# Mutating a minibinder against a putative GNAT family N-acyltransferase

The target is a putative GNAT family N-acyltransferase from Actinomycetes.

Target sequence: MVTVELASDALERALVFTIRGAVFVAEQQVPVDEEPDSRDRDADHLLARLDGSPVGTGRMVVEGEQGLLGRLAVLPHARGTGAGKALVDGLEERAAKRGLAVVELHAQLHARGFYERLGYAAHGERFLEAGIPHLHMRKEL

Starting binder sequence: DDDDDFDDLLDDLDDDEEIVKFLKKKGIDLKKFKKKSAKYLIKAFKKEGLKFSKEDIKEIKKTYIKQLKDMVKFLQ

The predicted pose of the binder on its target:
Amino acid sequence: MVTVELASDALERALVFTIRGAVFVAEQQVPVDEEPDSRDRDADHLLARLDGSPVGTGRMVVEGEQGLLGRLAVLPHARGTGAGKALVDGLEERAAKRGLAVVELHAQLHARGFYERLGYAAHGERFLEAGIPHLHMRKEL
Amino acid sequence: DDDDDFDDLLDDLDDDEEIVKFLKKKGIDLKKFKKKSAKYLIKAFKKEGLKFSKEDIKEIKKTYIKQLKDMVKFLQ
Repeated sequence: MVTVELASDALERALVFTIRGAVFVAEQQVPVDEEPDSRDRDADHLLARLDGSPVGTGRMVVEGEQGLLGRLAVLPHARGTGAGKALVDGLEERAAKRGLAVVELHAQLHARGFYERLGYAAHGERFLEAGIPHLHMRKEL
Repeated sequence: DDDDDFDDLLDDLDDDEEIVKFLKKKGIDLKKFKKKSAKYLIKAFKKEGLKFSKEDIKEIKKTYIKQLKDMVKFLQ
């Protein structure tokens, strides 16, 4: 069973970073100095659990009148369980609670189909972030 | 002192033959990998201003090791 909750205490916040470390730093080899950033402190962070085990995370940053979703990471063995969708749904709910009508994200190219199935549309040109090609994607809530 | 608490973060990885093989196959030095992973968490925790009890530190270490082991075993 997949559950998603706001990461609100120090331990839950630490578990967010363990998942990001496993997926982005270890699996994808994102540079250590580029993965954590100044937006983390004020962002909403969600933690997904599969049968009680922390397996996924994502964040929402308020950026003007839009929510910027990012740092979506699911451990490989939990992919295909609905954890990614549950995280995106939860982040959209956080954005709606804050009165935001639009969510934006930077999707790695391989994730385009996943976000399109969730109602996001690609726009603009491809770009590099941490050396990895990305797309701008947007959804009206 | 928080750095010292995480210095031995991934010492148990040496015993997992499949992780050692995976890292070697990717051209990743095990000692550098352990150091990079610990540096990452320490940096993230300091940026967030997070402080932990000894029990929390144990749980974080155990969880991260398990996440890495599960990930590597699944990706093989």

All structures and binding effects described here are predicted by computation, and none has been measured in a laboratory.

## Candidate 1: K43L

The mutation K43L is expected to enhance affinity. In the binder's third helix, Lys43 forms a salt bridge with target Asp33 and rests against Pro36. Leucine gives up the charge pair and lies against target Val32 and Asp33, so nonpolar contact may make up for the loss. Binder Lys36 also gains a hydrogen bond to target Gln29. This candidate becomes the parent sequence.

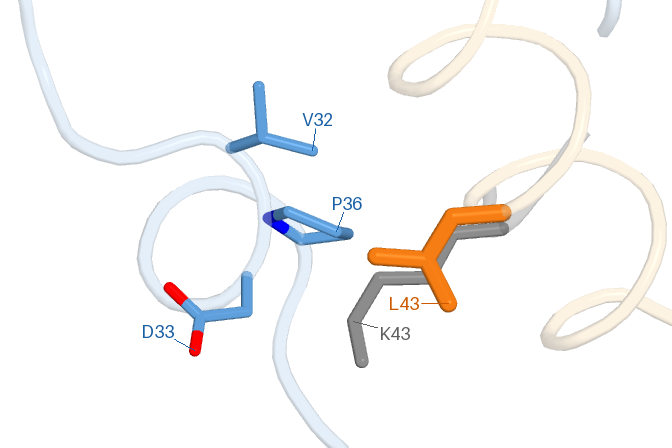
K43L beside target Val32, Asp33 and Pro36, with the old side chain gray, the new one orange and target residues blue. Throughout, dashed lines are the polar contacts of just the one model drawn; the discussion ignores those that don't recur across predictions.

## Candidate 2: S37F

With S37F, the modelled interaction gets much weaker. Binder Ser37, in helix 3, only grazes target Ala26, whereas phenylalanine reaches Gly21, Ala22, Val25 and Ala26. However, binder Lys36, Tyr40 and Tyr64 each lose a contact, suggesting that the ring unsettles its neighbours in this parent sequence.

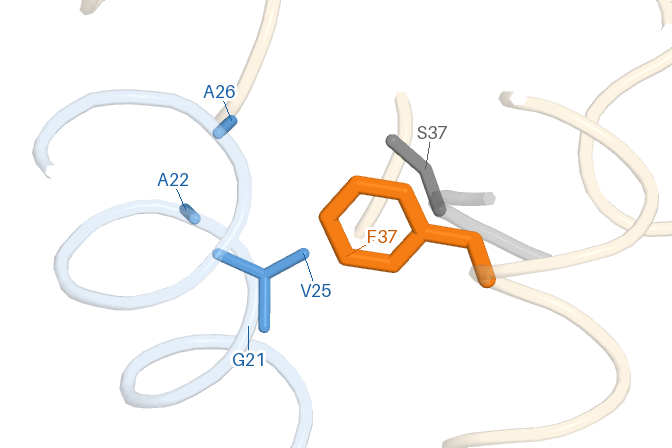
S37F with target Gly21, Ala22, Val25 and Ala26.

## Candidate 3: F74Q

F74Q leaves predicted binding about the same. At the end of binder helix 4, glutamine sits against target Pro76 and His77 just as phenylalanine does, so an aromatic ring seems unnecessary. The parent sequence keeps Phe74.

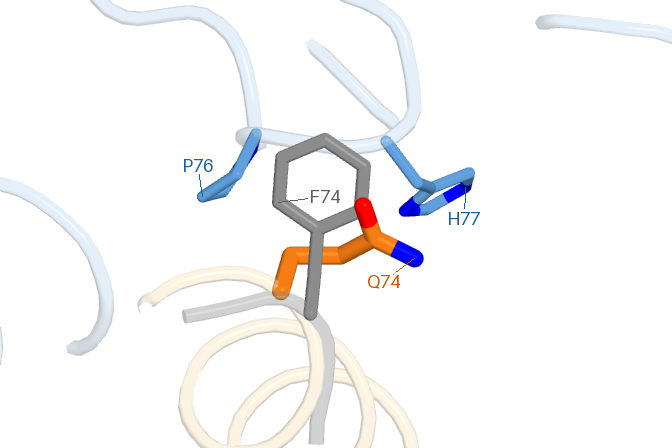
F74Q next to target Pro76 and His77.

## Candidate 4: K47G, L50I and F74L

The predicted effect of K47G, L50I and F74L together is strongly negative. Glycine removes binder Lys47's packing and hydrogen bond at target Pro36, and may also loosen helix 3. In the following loop, Ile50 keeps target Ala10 but loses Arg13, while binder Leu74 preserves the old contacts. No single mutation can be blamed.

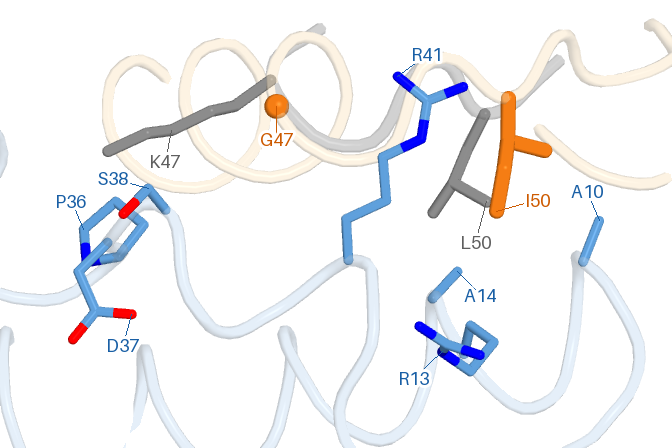
K47G and L50I near target Ala10, Arg13, Pro36 and Arg41.

## Candidate 5: L41K, E48I and F74Y

Combining L41K, E48I and F74Y is expected to reduce affinity sharply. In the parent sequence, Leu41 covers target Phe17 and Thr18, Glu48 pairs with target Arg13, and Phe74 meets target Pro76 and His77. The mutant cannot be placed reliably on the target, so its contacts are unknown. Putting a charge against Phe17 is one plausible cost.

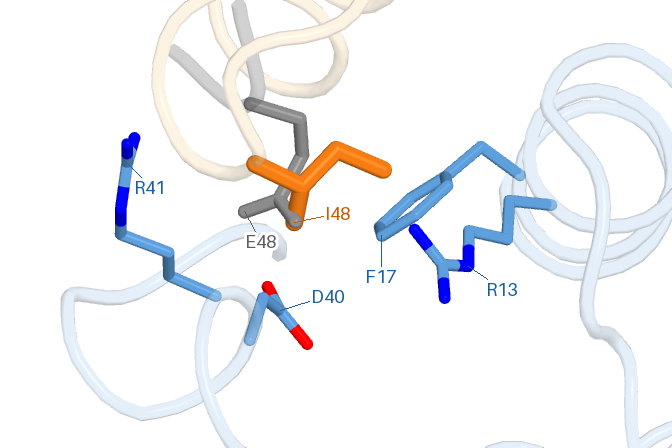
E48I with target Arg13, Phe17, Asp40 and Arg41.

## Candidate 6: Q67R

Predicted binding is much weaker with Q67R. Binder Gln67, in helix 4, touches target Leu75 and hydrogen-bonds to Thr18 and the Pro54 backbone. Arginine drops the Thr18 bond, and binder Leu41, Leu50 and Glu59 lose contacts too. The longer, charged side chain may fit poorly enough to shift the binder.

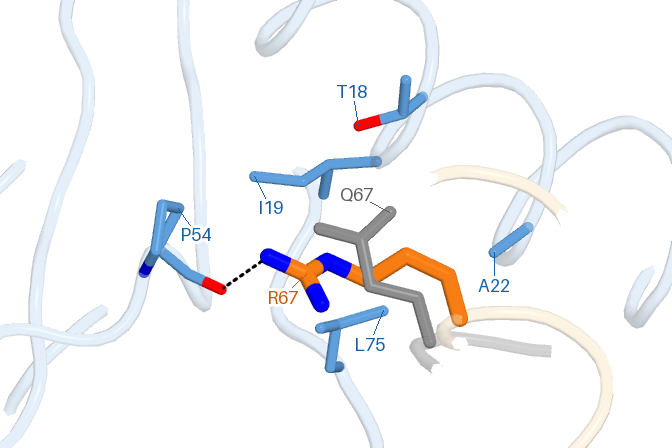
Q67R among target Thr18, Ile19, Pro54 and Leu75.

## Candidate 7: K47D

K47D is inferior to the parent sequence by the score. Binder Lys47 lies along target Pro36 and hydrogen-bonds to its backbone, but the shorter aspartate hardly reaches that loop. A negative charge may also be unwelcome near target Asp37 and Asp40.

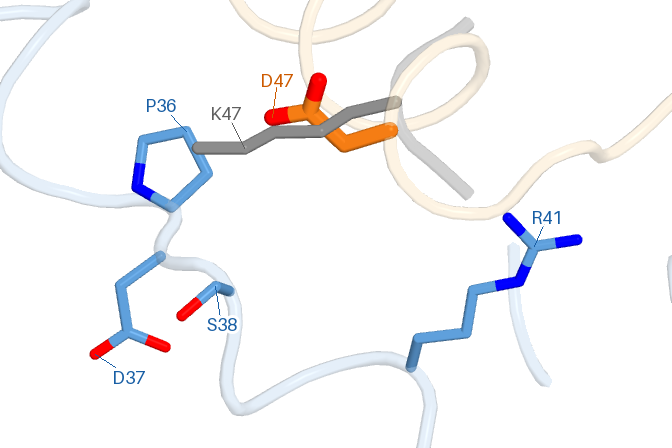
K47D beside target Pro36, Asp37, Ser38 and Arg41.

## Candidate 8: K36V, Q67E and D70K

With K36V, Q67E and D70K, the modelled interaction gets far weaker. Beforehand, binder Lys36 contacts target Val25, Gln29 and Val32, Gln67 bonds to target Thr18 and Pro54, and Asp70 just brushes target His77. No dependable structure emerges to explain the result, although glutamate cannot normally donate a hydrogen bond as glutamine does.

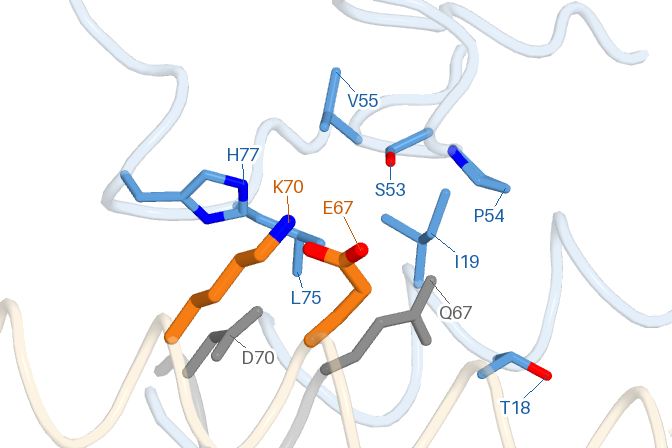
Q67E and D70K near target Thr18, Pro54, Leu75 and His77.

## Candidate 9: L43I

The predicted effect of L43I is neutral. Isoleucine meets target Val32 and Asp33 as leucine does, so this site appears indifferent to where the side chain branches. Leu43 stays in the parent sequence.

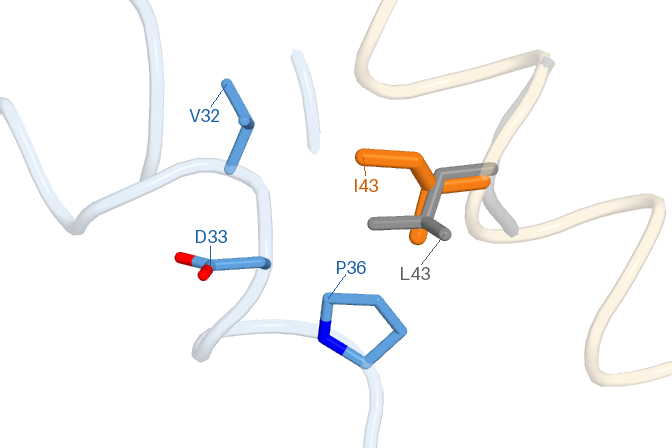
L43I against target Val32, Asp33 and Pro36.

## Candidate 10: E48Y, F52V and Q67Y

Together, E48Y, F52V and Q67Y are expected to reduce affinity greatly. Binder Tyr48 replaces the salt bridge to target Arg13 with a hydrogen bond. In the binder's loop, the small Val52 gives up Phe52's packing against target Ala10 and Ala14. Binder Tyr67 loses the glutamine's hydrogen bonds, and Leu41 leaves target Phe17 and Thr18. Any of these changes could contribute.

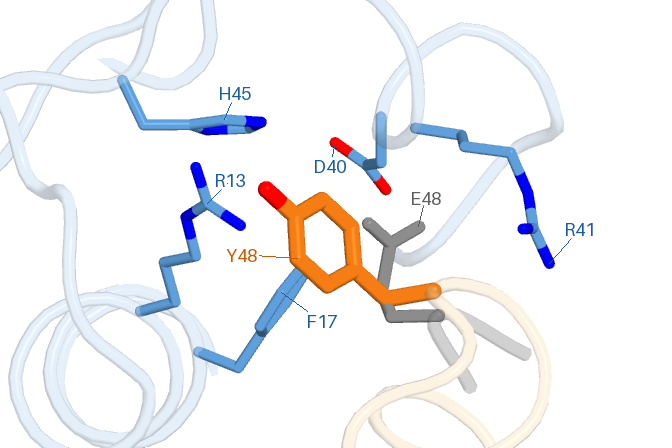
E48Y with target Arg13, Phe17, Asp40 and Arg41.

## Candidate 11: L50F, F52M and F74M

The combination of L50F, F52M and F74M is far inferior by the score. Binder Phe50 moves from target Ala10 toward Ala14 and Phe17, Met52 retains both alanines, and Met74 keeps target Pro76 but loses His77. These modest changes do not clearly explain so large a drop.

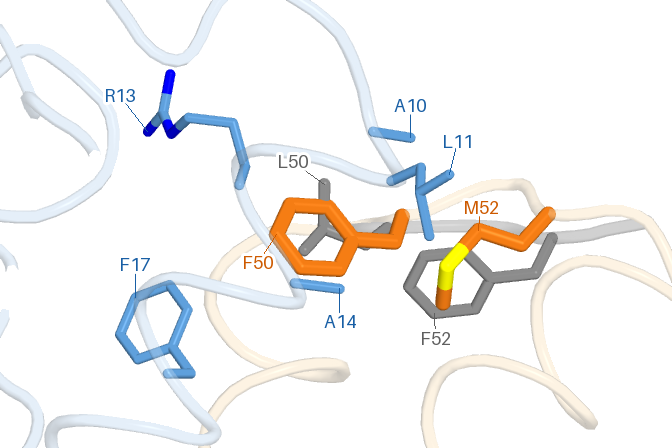
L50F and F52M beside target Ala10, Arg13, Ala14 and Phe17.

## Candidate 12: Q67Y

On its own, Q67Y makes predicted binding much weaker. Tyrosine lies against target Thr18, Ile19 and Leu75 without the glutamine's hydrogen bonds. Farther away, binder Leu41 loses target Phe17, and binder Glu59 and Ile60 lose target Leu11. As with arginine, excess bulk is a likely cause.

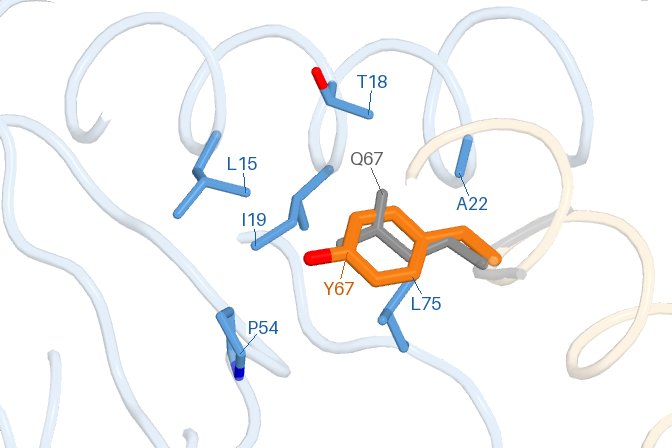
Q67Y among target Thr18, Ile19, Pro54 and Leu75.

## Candidate 13: E48Y, D56V and M71I

E48Y, D56V and M71I have a strongly negative predicted effect. Binder Tyr48 loses the pairing with target Arg13 and bonds to the Asp37 backbone. In helix 4, Val56 adds target Ala14 to its Leu11 contact, but Ile71 makes no lasting contact where methionine spans target Ala22, Ala26, Glu27 and Pro76. The individual effects cannot be separated.

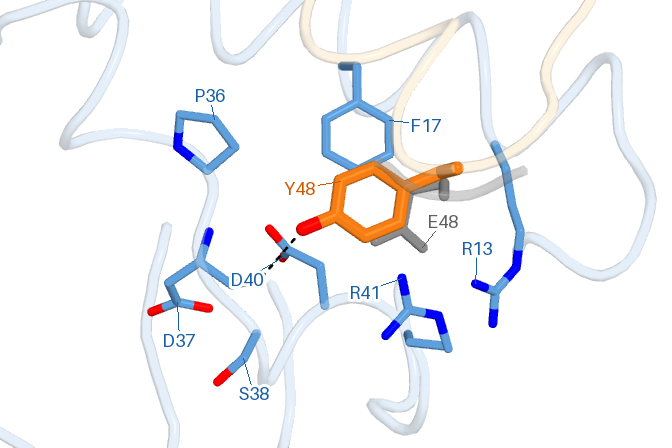
E48Y near target Arg13, Phe17, Asp37, Asp40 and Arg41.

## Candidate 14: L50Y

The modelled interaction gets weaker with L50Y. Tyrosine retains the binder loop's packing against target Ala10 and Arg13 and even adds a hydrogen bond to Arg13, so the contacts do not account for the decline.

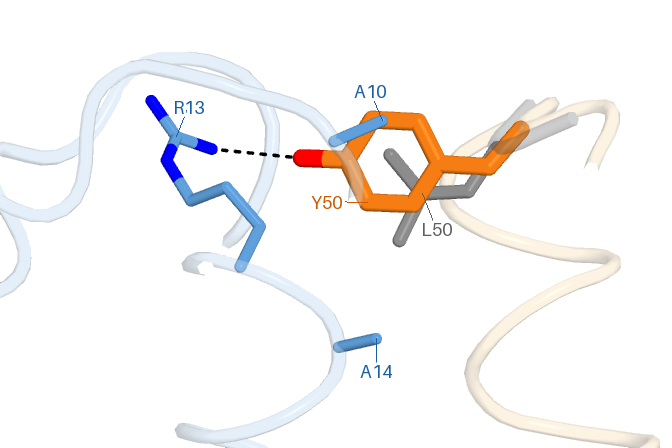
L50Y next to target Ala10, Arg13 and Ala14.

## Candidate 15: L43K, E48N and M71V

With L43K, E48N and M71V, predicted binding is stronger. Binder Lys43 returns, restoring its salt bridge to target Asp33. Asn48 gives up the salt bridge to target Arg13 but keeps Phe17 and the bond to the Arg41 backbone, and it removes a negative charge beside Asp40. Binder Val71 holds methionine's contacts, while neighbouring Asp70 gains target Pro76 and a bond to the His77 backbone.

Reduced repulsion and a closer fit of helix 4 may both help, though neither is tested alone. All three mutations pass into the new parent sequence.

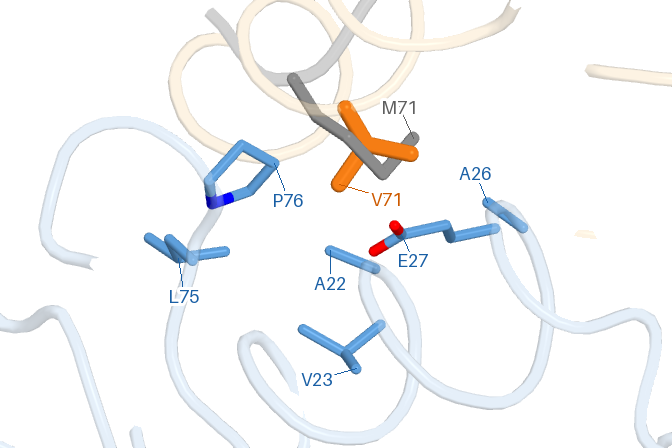
M71V among target Ala22, Ala26, Glu27 and Pro76.

## Candidate 16: S37F

In the new parent sequence, S37F leaves predicted affinity essentially unchanged. Serine has no stable target contact, while phenylalanine reaches target Val25 and Ala26. Binder Phe33 and Lys36 lose their hold on those same residues, so gains and losses may cancel. The contrast with candidate 2 suggests that the cost depends on the surrounding sequence. Ser37 is retained.

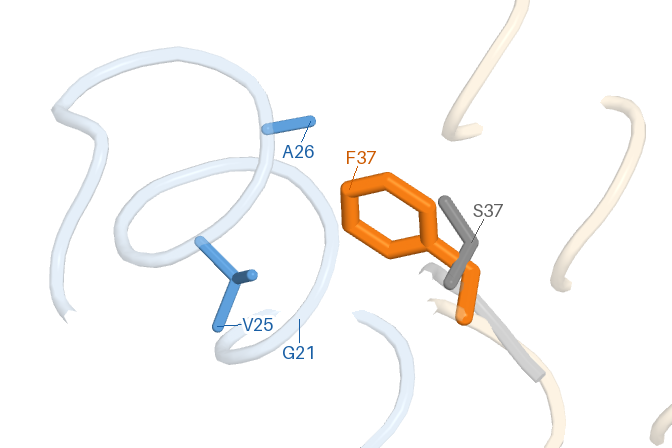
S37F with target Gly21, Val25 and Ala26.

## Candidate 17: Q67A

Q67A is about level with the parent sequence by the score. Alanine keeps only target Leu75, and binder Thr63 picks up target Pro54. The glutamine's hydrogen bonds thus look dispensable here, which supports bulk as the trouble with arginine and tyrosine. The mutation is not carried forward.

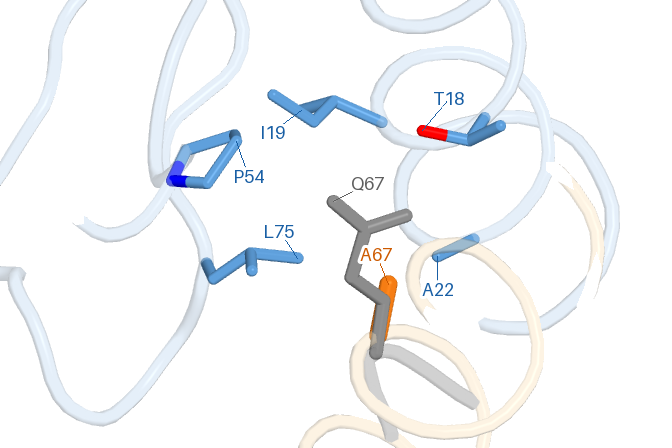
Q67A near target Thr18, Ile19, Pro54 and Leu75.

## The final design

Candidate 15 is the best design overall, with stronger predicted binding than the start and a confidently modelled interface. Because position 43 reverts to lysine, its net mutations are E48N and M71V.

Final binder sequence: DDDDDFDDLLDDLDDDEEIVKFLKKKGIDLKKFKKKSAKYLIKAFKKNGLKFSKEDIKEIKKTYIKQLKDVVKFLQ

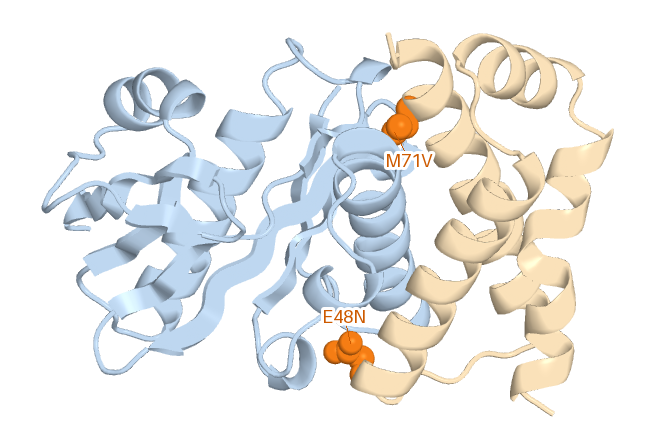
The final complex, with the target pale blue, the binder pale orange and the side chains changed by E48N and M71V as orange spheres.

## What this target wants from a binder

The predictions favor a largely nonpolar face along the target helix from Ala10 to Glu27. Binder Tyr40, Leu41 and Ala44 gather around target Phe17. Binder Phe45, Leu50, Phe52 and Ile60 cover the Ala10 and Ala14 end, while binder Tyr64, Leu68 and Val71 continue along the helix. Many of these roles rest on modelled contacts alone.

Toward the target's acidic stretch from Asp33 to Asp40, the predictions favor lysine over aspartate at binder position 47. Position 43 accepts lysine, leucine or isoleucine. The best combination has a neutral asparagine at 48 and, on helix 4, a compact valine at 71. Position 67 suits glutamine or alanine, and 74 takes phenylalanine or glutamine.

The predictions argue against bulky residues at 67 and aromatic ones at 50. Phenylalanine at 37 is neutral at best, and tyrosine at 48 appears only in combinations that fare poorly. An added contact is worth weighing against the contacts it displaces elsewhere.